# An antibody Fv against a DUF3006 protein, mutation by mutation

The surface we are looking at belongs to a DUF3006 domain-containing protein from Bacillota. The antibody covered two parts of it: a helical stretch near the C-terminus, where a lysine sat among hydrophobic side chains, and a largely polar patch of strand and loop near the N-terminus.

Here is the target: MLIIVDRFEGDYAVLLEENQTRDVPKQALAADIREGDVVFPDTDGIWKKDTAATEKRKSQIAKKMDALWE

And here is the starting Fv: VH: QVQLVQSGAEVKKPGASVKVSCKASGYTFTDYYIHWVRQAPGQGLEWVGWIDPEDGDTFYAQKFRGRVTMTRDTSISTAYMELSRLRSDDTAVYYCARSDPRLRGARLALDPWGRGTLVTVSS VL: QAVLTQPPSVSGAPGQRVTISCTGSSSNIGGFHDVHWYQQLPGTAPKLLIYENNKRASGVPDRFSGSKSGTSASLAITGLQAEDEADYYCQSFDKSLVAAVFGGGTQLTVL

Structure prediction before any mutation:
């Protein structure tokens, strides 16, 4: 399942996988990560952005939102 | 009988979080979107966002992005809305409501609604 | 501030006709986005009344009707009854906000 940056709270990012959250220190995330990005834990202990999965998820949600008003 | 049953009233302090539940019955939970709409005392309706229970996709109104998380548990046909860093102006009745994403022209029509969950934020 | 503008209140006598306006802009109603209407009886949740501008939800009597023109929509109630005393909300999609939007609500009083 995809791991998504749900939100930032103070010095932590809240990551969401399915129905569960976990807190990760902001310094453990690559600097380019933003809310809504799909992320994965790299072997160096730093969470990285999965750019392809992020763009696919954003496109899918945009299509669902666009469909609501047609 | 299609029905949405929400959790009971909550009293919270500023800075806390609240998680409201919405249990669906009488239909296939994963076939319909769940929307959350709030109503502050004496005020109108304000859309918070939606969740697609099939895959967990969400879309939040810009005002709430960064503070709201919508989730679901398909094994018990229940949707959740969590709102963090509560402020006194988050005091409202929070409704869940269903829409049919396959019903062209009426995909934002909300039917039915839950009875609402009063969340009071005070010191 | 509500995105869609409704009069704060309207009133009518039993048996009369009232209308409730819902005024938007080119980013919502004027952009061909449909209008839905909800009735909220005192102390209860909203209930879908009209969808897709003019279609009645199940169980809604035909004295309730809706219409849309330009950037505005209207809910009409004929044969007004005491039980119609409620708040009424319009709803549409707003392209600029990328959001569902509601009118500010109209309190209907039956005198």
């Amino acid at each position: 399942m995809l791991i998504i940056v749900d939100r930032f709270e103070g010095d932590y990012a809240v990551l969401l996988e399915e129905n569960q959250t976990r807190d990760v220190p902001k310094q453990a995330l690559a600097a380019d990560i933003r809310e809504g990005d799909v992320v994965f834990p790299d072997t160096d202990g730093i969470w990285k952005k999965d750019t392809a999965a992020t763009e696919k998820r954003k496109s899918q949600i945009a299509k669902k939102m666009d469909a609501l008003w047609e | 009988q299609v029905q949405l049953v929400q959790s009971g009233a909550e009293v919270k302090k500023p800075g806390a979080s609240v998680k409201v539940s919405c249990k669906a019955s009488g239909y296939t939970f994963t076939d319909y979107y769940i929307h959350w709409v709030r109503q502050a005392p004496g005020q109108g309706l304000e859309w918070v966002g939606w969740i697609d229970p099939e895959d967990g996709d969400t879309f939040y109104a810009q005002k709430f992005r960064g503070r709201v998380t919508m989730t679901r548990d398909t094994s018990i046909s229940t949707a959740y809305m969590e709102l963090s860093r509560l402020r006194s102006d988050d005091t409202a009745v929070y409704y869940c409501a269903r829409s049919d994403p396959r019903l062209r022209g009426a995909r934002l029509a909300l039917d039915p609604w839950g009875r609402g969950t009063l969340v009071t934020v005070s010191s | 501030q509500a995105v869609l503008t409704q009069p704060p209140s309207v009133s009518g006598a039993p048996g009369q006709r009232v209308t409730i306006s819902c005024t938007g802009s080119s980013s919502n109603i004027g952009g061909f986005h449909d209008v839905h209407w909800y009735q909220q009886l005192p102390g209860t949740a909203p209930k879908l009344l009209i969808y897709e501008n003019n279609k009645r939800a199940s169980g809604v009597p035909d004295r309730f009707s809706g219409s849309k023109s330009g950037t505005s929509a209207s809910l009409a109630i004929t044969g007004l009854q005491a039980e119609d005393e409620a708040d009424y909300y319009c709803q549409s999609f707003d392209k600029s906000l990328v959001a569902a939007v509601f009118g500010g609500g109209t309190q209907l009083t039956v005198l």

All the structures and outcomes I describe were computed, and none was measured. Numbering runs sequentially along each chain rather than by an antibody scheme, and I call the antibody's residues heavy or light.

In the starting model, heavy CDR-H2 surrounded target Lys64 with aspartates and laid aromatic rings against target Ile61, Met65 and Leu68. The light chain reached target Met65 and Trp69, while the heavy framework met the polar patch. Each variant was made from the best design so far and compared with it.

## Heavy D52Q and D57Y

Together, heavy D52Q and D57Y were predicted to destabilize the complex severely. Both CDR-H2 aspartates had formed salt bridges with target Lys64, and heavy Asp57 had also hydrogen-bonded to target Gln60 and rested against Ile61. The variant gave no reliable pose. Lost negative charge is a plausible cause, although the bulk of tyrosine may have contributed.

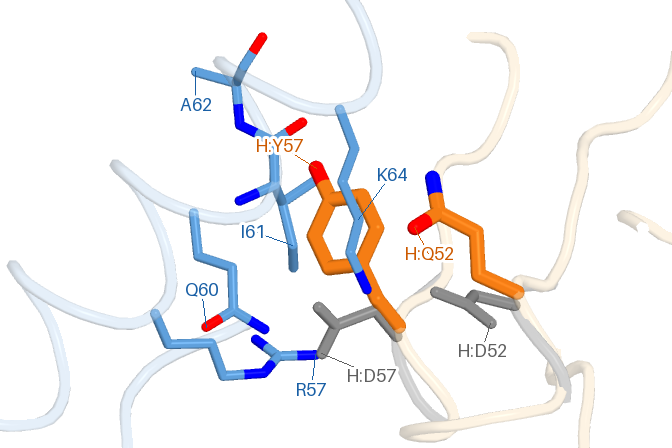
Heavy D52Q and D57Y are laid onto the earlier pose near target Gln60, Ile61 and Lys64, with old side chains gray, new ones orange and target residues blue. In every panel, a dashed line is a polar contact in that particular model; the discussion ignores those that don't recur across predictions.

## Heavy D52S

Heavy D52S probably impaired binding. Serine is small and polar, but it cannot replace the aspartate's salt bridge to target Lys64, and the complex could no longer be placed with confidence. Since no bulk was added, I infer that the charge itself mattered.

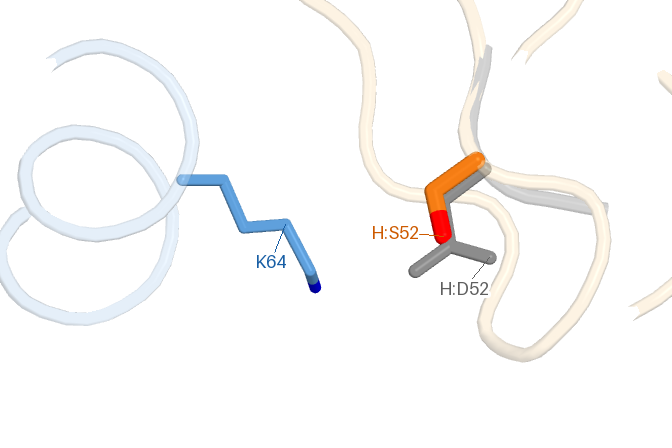
Heavy D52S is shown beside target Lys64.

## Heavy F59I

I would flag heavy F59I as probably looser than the best design so far, still the starting Fv. This CDR-H2 phenylalanine had lain across target Ile61 and Met65. Isoleucine is also hydrophobic, but its shorter, branched shape may cover that patch less well. The pose was too uncertain to confirm this.

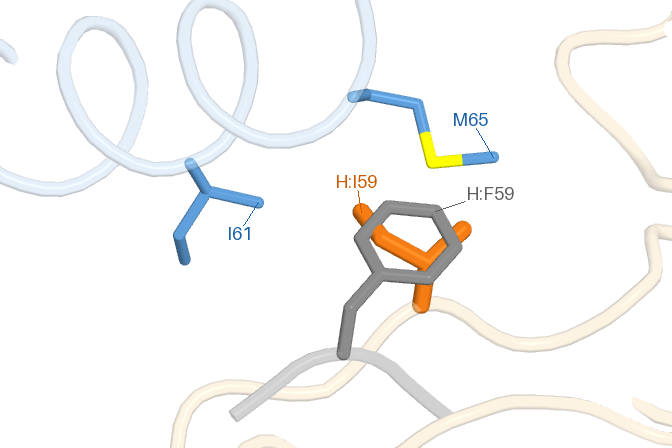
Heavy F59I is shown with target Ile61 and Met65.

## Heavy R104K

Heavy R104K was predicted to stabilize the complex, and it was carried forward. The arginine, in CDR-H3, had only grazed target Glu70, and the lysine made no consistent contact with the target in this model. The mutation kept the positive charge on a smaller group, but the contacts do not explain the gain.

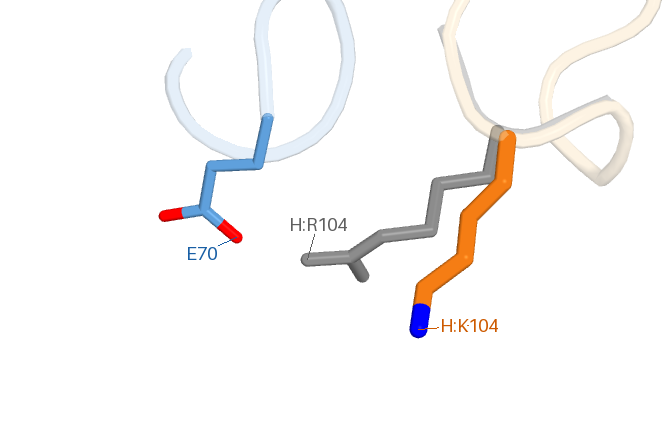
Heavy R104K is shown with target Glu70.

## Heavy D55L

Heavy D55L probably impaired binding a great deal. Back in CDR-H2, this aspartate had offered a hydrogen bond to target Gln60 and a salt bridge to Lys64. Leucine can supply neither, and no dependable pose emerged. Again, the target's lysine seemed to favor acidic neighbors.

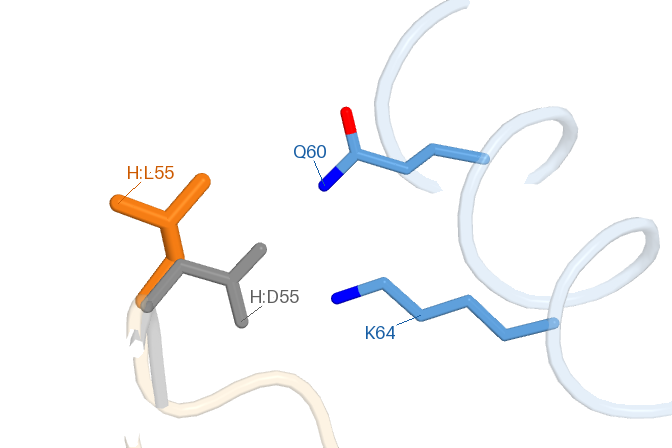
Heavy D55L is overlaid on the earlier pose beside target Gln60 and Lys64.

## Heavy W50M

Heavy W50M came out as probably far looser than the best design so far. The CDR-H2 tryptophan had spanned target Lys64, Met65 and Leu68, across neighboring turns of the helix. With methionine, the pose was unresolved. A thin, flexible side chain presumably could not stand in for that broad, rigid ring.

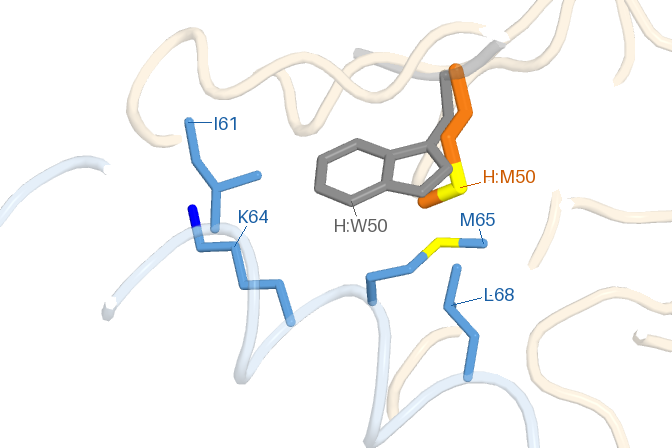
Heavy W50M is overlaid on the earlier pose with target Ile61, Lys64, Met65 and Leu68.

## Heavy T58A and light F93A

Heavy T58A with light F93A left the predicted stability of the complex about unchanged, and the pair was not kept. Heavy Thr58, in CDR-H2, had brushed target Arg57 and Ile61, while alanine brushed only Ile61. In CDR-L3, light Phe93 had leaned on target Met65 and Trp69. Alanine kept only the Trp69 contact, but light Val98 now reached that tryptophan too, perhaps compensating.

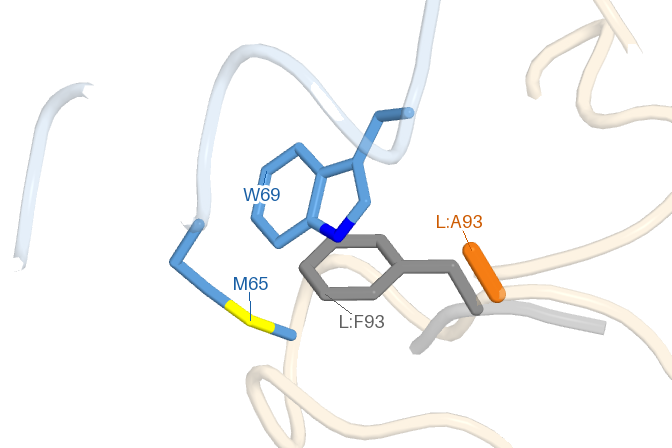
Light F93A is shown with target Met65 and Trp69.

## Heavy G105N

Heavy G105N probably weakened binding. At this CDR-H3 position, glycine and asparagine both just skimmed target Glu70, so the contacts offer no explanation. One possibility is that the loop fitted best with no side chain here.

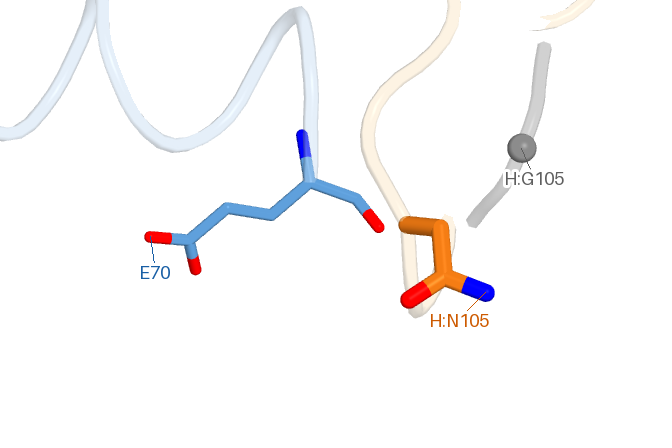
Heavy G105N is shown near target Glu70, with the old binder laid onto the new pose.

## Light D34P and F93G

I would flag light D34P with F93G as probably tighter than the best design so far, and both were carried forward. Light Asp34, in CDR-L1, had made no lasting target contact, whereas proline lightly touched target Trp69 and Glu70. Glycine at light position 93 gave up the ring's packing on target Met65 and only grazed Trp69, while heavy Leu108 settled against that tryptophan.

Removing the ring may have made room, and removing an acid near target Glu70 may have eased repulsion. We cannot assign the gain to either mutation alone.

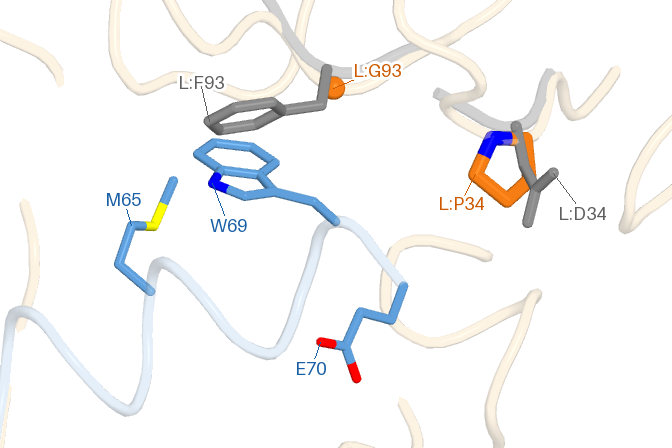
Light D34P and F93G are shown with target Met65, Trp69 and Glu70.

## Heavy Y33L and D57N

The computed outcome of heavy Y33L with D57N was a much less stable complex. Heavy Tyr33, in CDR-H1, had rested on target Leu68, and heavy Asp57 had paired with target Lys64. Asparagine keeps roughly the aspartate's shape without its charge, and leucine lacks the tyrosine's flat ring. Either loss could have mattered, and there was no trustworthy pose to inspect.

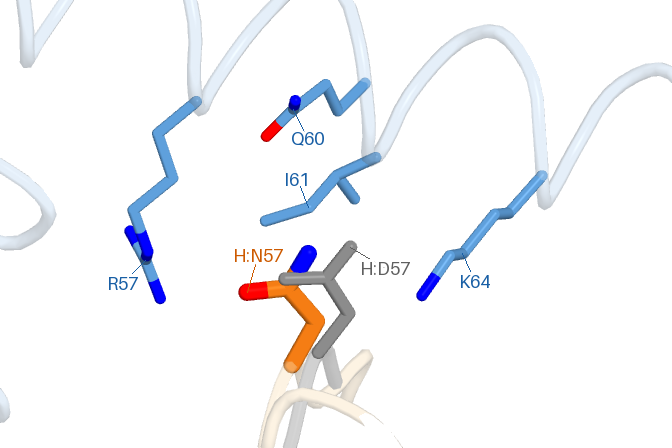
Heavy D57N is shown among target Arg57, Gln60, Ile61 and Lys64.

## Heavy T58A

On its own, heavy T58A probably made no real difference to binding, and threonine stayed. As before, the faint touch on target Arg57 disappeared and the one on Ile61 remained. This side chain apparently contributed little, despite lying between heavy Asp57 and Phe59.

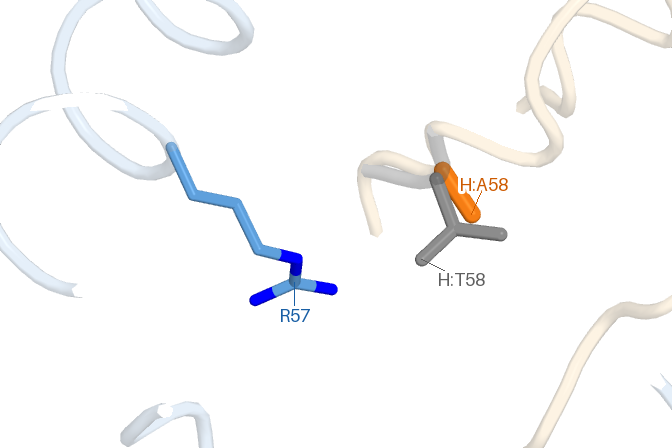
Heavy T58A is shown beside target Arg57.

## Light D94I

Light D94I was probably much looser than the best design so far. The CDR-L3 aspartate had scarcely reached target Trp69, and the variant had no well-defined pose. So slight a contact does not explain so large a loss. The aspartate may instead have supported the shape of its own loop.

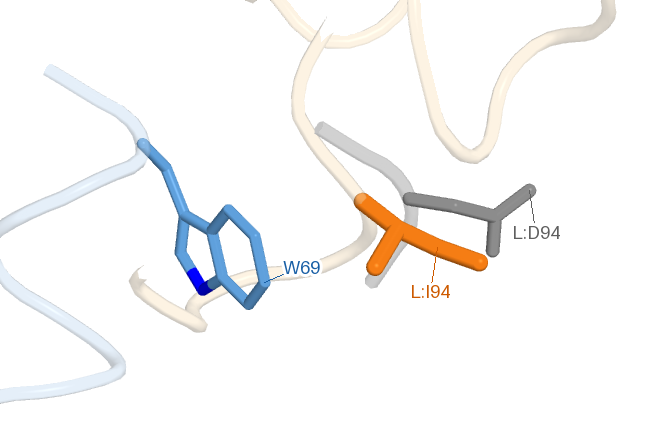
Light D94I is overlaid on the earlier pose near target Trp69.

## Heavy F59E

Heavy F59E was predicted to destabilize the complex greatly. It put a carboxylate where the ring had covered target Ile61 and Met65, and no convincing pose remained. Burying a charge against nonpolar side chains is costly, which may be why glutamate was so poorly tolerated.

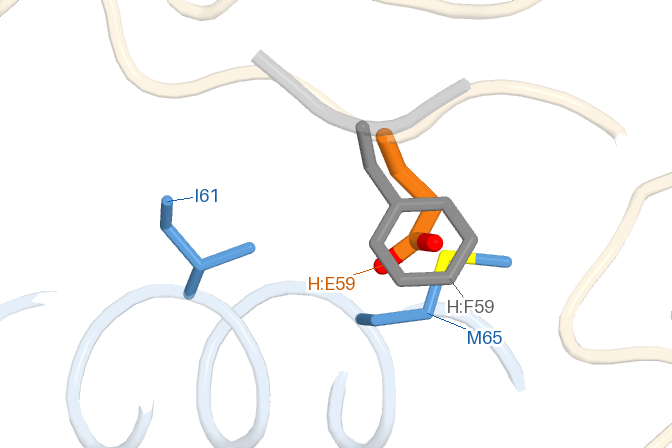
Heavy F59E is overlaid on the earlier pose with target Ile61 and Met65.

## Heavy K104Y

Heavy K104Y probably impaired binding. Tyrosine packed against target Glu70, which the lysine by now touched faintly, but heavy Leu108 lost its contact with target Trp69. That looks like a poor exchange, especially as a positive charge near the glutamate went too. Notice that a closer contact at the mutated position can come with a loss elsewhere.

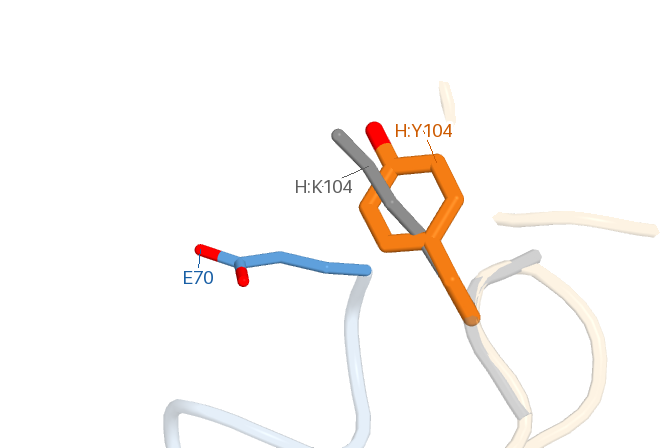
Heavy K104Y is shown beside target Glu70.

## Heavy F59G and light P34A

I would mark heavy F59G with light P34A as probably looser than the best design so far. Where the phenylalanine had covered target Ile61 and Met65, glycine hardly reached Met65, and the alanine lost the proline's slight contacts with target Trp69 and Glu70. Light Val98 also came off target Met65, although heavy Arg107 gained packing on target Ala67. Thinner hydrophobic coverage is a reasonable explanation, with each mutation's share unknown.

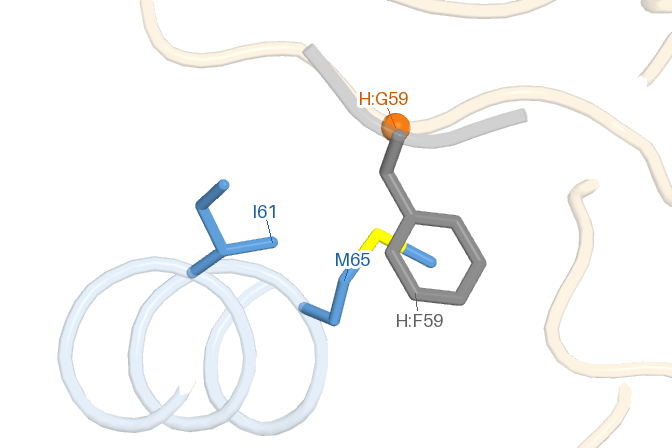
Heavy F59G is shown with target Ile61 and Met65.

## Light H33V

Light H33V stabilized the modelled complex and was carried forward. Both histidine and valine at this CDR-L1 position packed against target Trp69. With the partner unchanged, I can only suggest that a compact, nonpolar side chain suited the tryptophan better than a polar ring did.

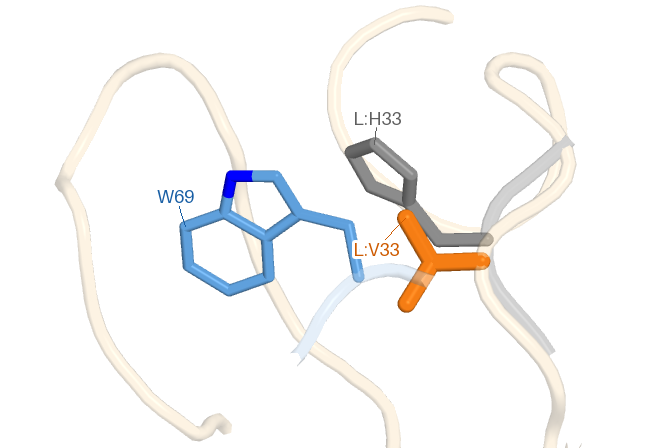
Light H33V is shown beside target Trp69.

## Heavy F59I and G105Y

Heavy F59I with G105Y probably impaired binding severely. Isoleucine still met target Ile61 and Met65. Tyrosine kept the backbone hydrogen bond that heavy Gly105 by now made with target Glu70, and added packing there, so the contacts do not account for the loss. Still, heavy F59I and a different replacement of heavy Gly105 had each fared worse alone, so both mutations may have contributed.

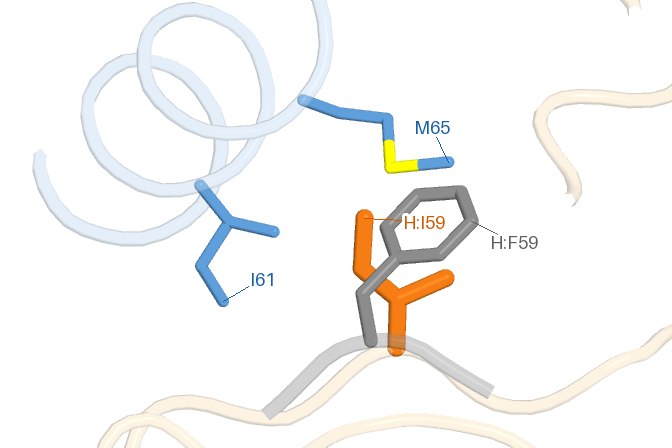
Heavy F59I is shown next to target Ile61 and Met65.

## Heavy R104K with light H33V, D34P and F93G

The best design overall carried heavy R104K and light H33V, D34P and F93G. It was predicted to bind far better than the starting Fv, with a confidently modelled interface.

Here is its sequence: VH: QVQLVQSGAEVKKPGASVKVSCKASGYTFTDYYIHWVRQAPGQGLEWVGWIDPEDGDTFYAQKFRGRVTMTRDTSISTAYMELSRLRSDDTAVYYCARSDPRLKGARLALDPWGRGTLVTVSS VL: QAVLTQPPSVSGAPGQRVTISCTGSSSNIGGFVPVHWYQQLPGTAPKLLIYENNKRASGVPDRFSGSKSGTSASLAITGLQAEDEADYYCQSGDKSLVAAVFGGGTQLTVL

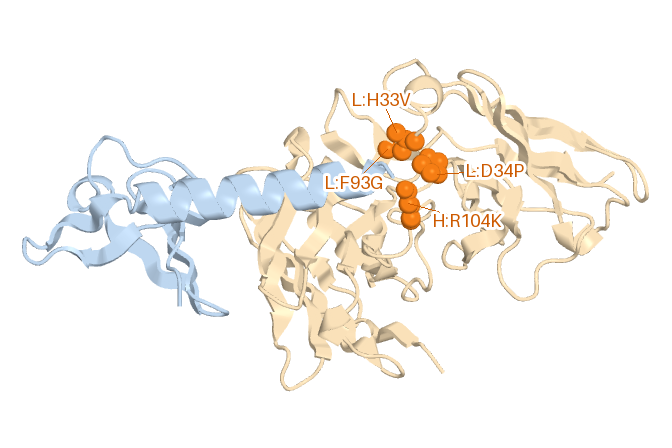
The whole final complex is shown with the target pale blue, the binder pale orange and the side chains that differ from the start as orange spheres.

So what did this target want from a binder? The predictions favored aspartates at heavy positions 52, 55 and 57 around target Lys64, and broad aromatic side chains, heavy Trp50 and Phe59, over the hydrophobic face formed by target Ile61, Met65 and Leu68. Heavy Tyr33 and light Val98 added to that cover. Heavy framework residues Thr69, Thr71, Arg72 and Ser84 held the strand and loop patch, though no variant tested them.

Around target Trp69 and Glu70, the predictions favored compact, uncharged light-chain residues: Val33, and Pro34 together with Gly93. Heavy Leu108 and light Lys95 lay against the tryptophan. The glutamate was met by positively charged heavy Lys104 and Arg107 and by the backbone of heavy Gly105.

The predictions argued against neutralizing the CDR-H2 aspartates, trading heavy Trp50 or Phe59 for smaller or charged residues, putting tyrosine at heavy position 104, and replacing heavy Gly105 or light Asp94, however little those last two seemed to touch.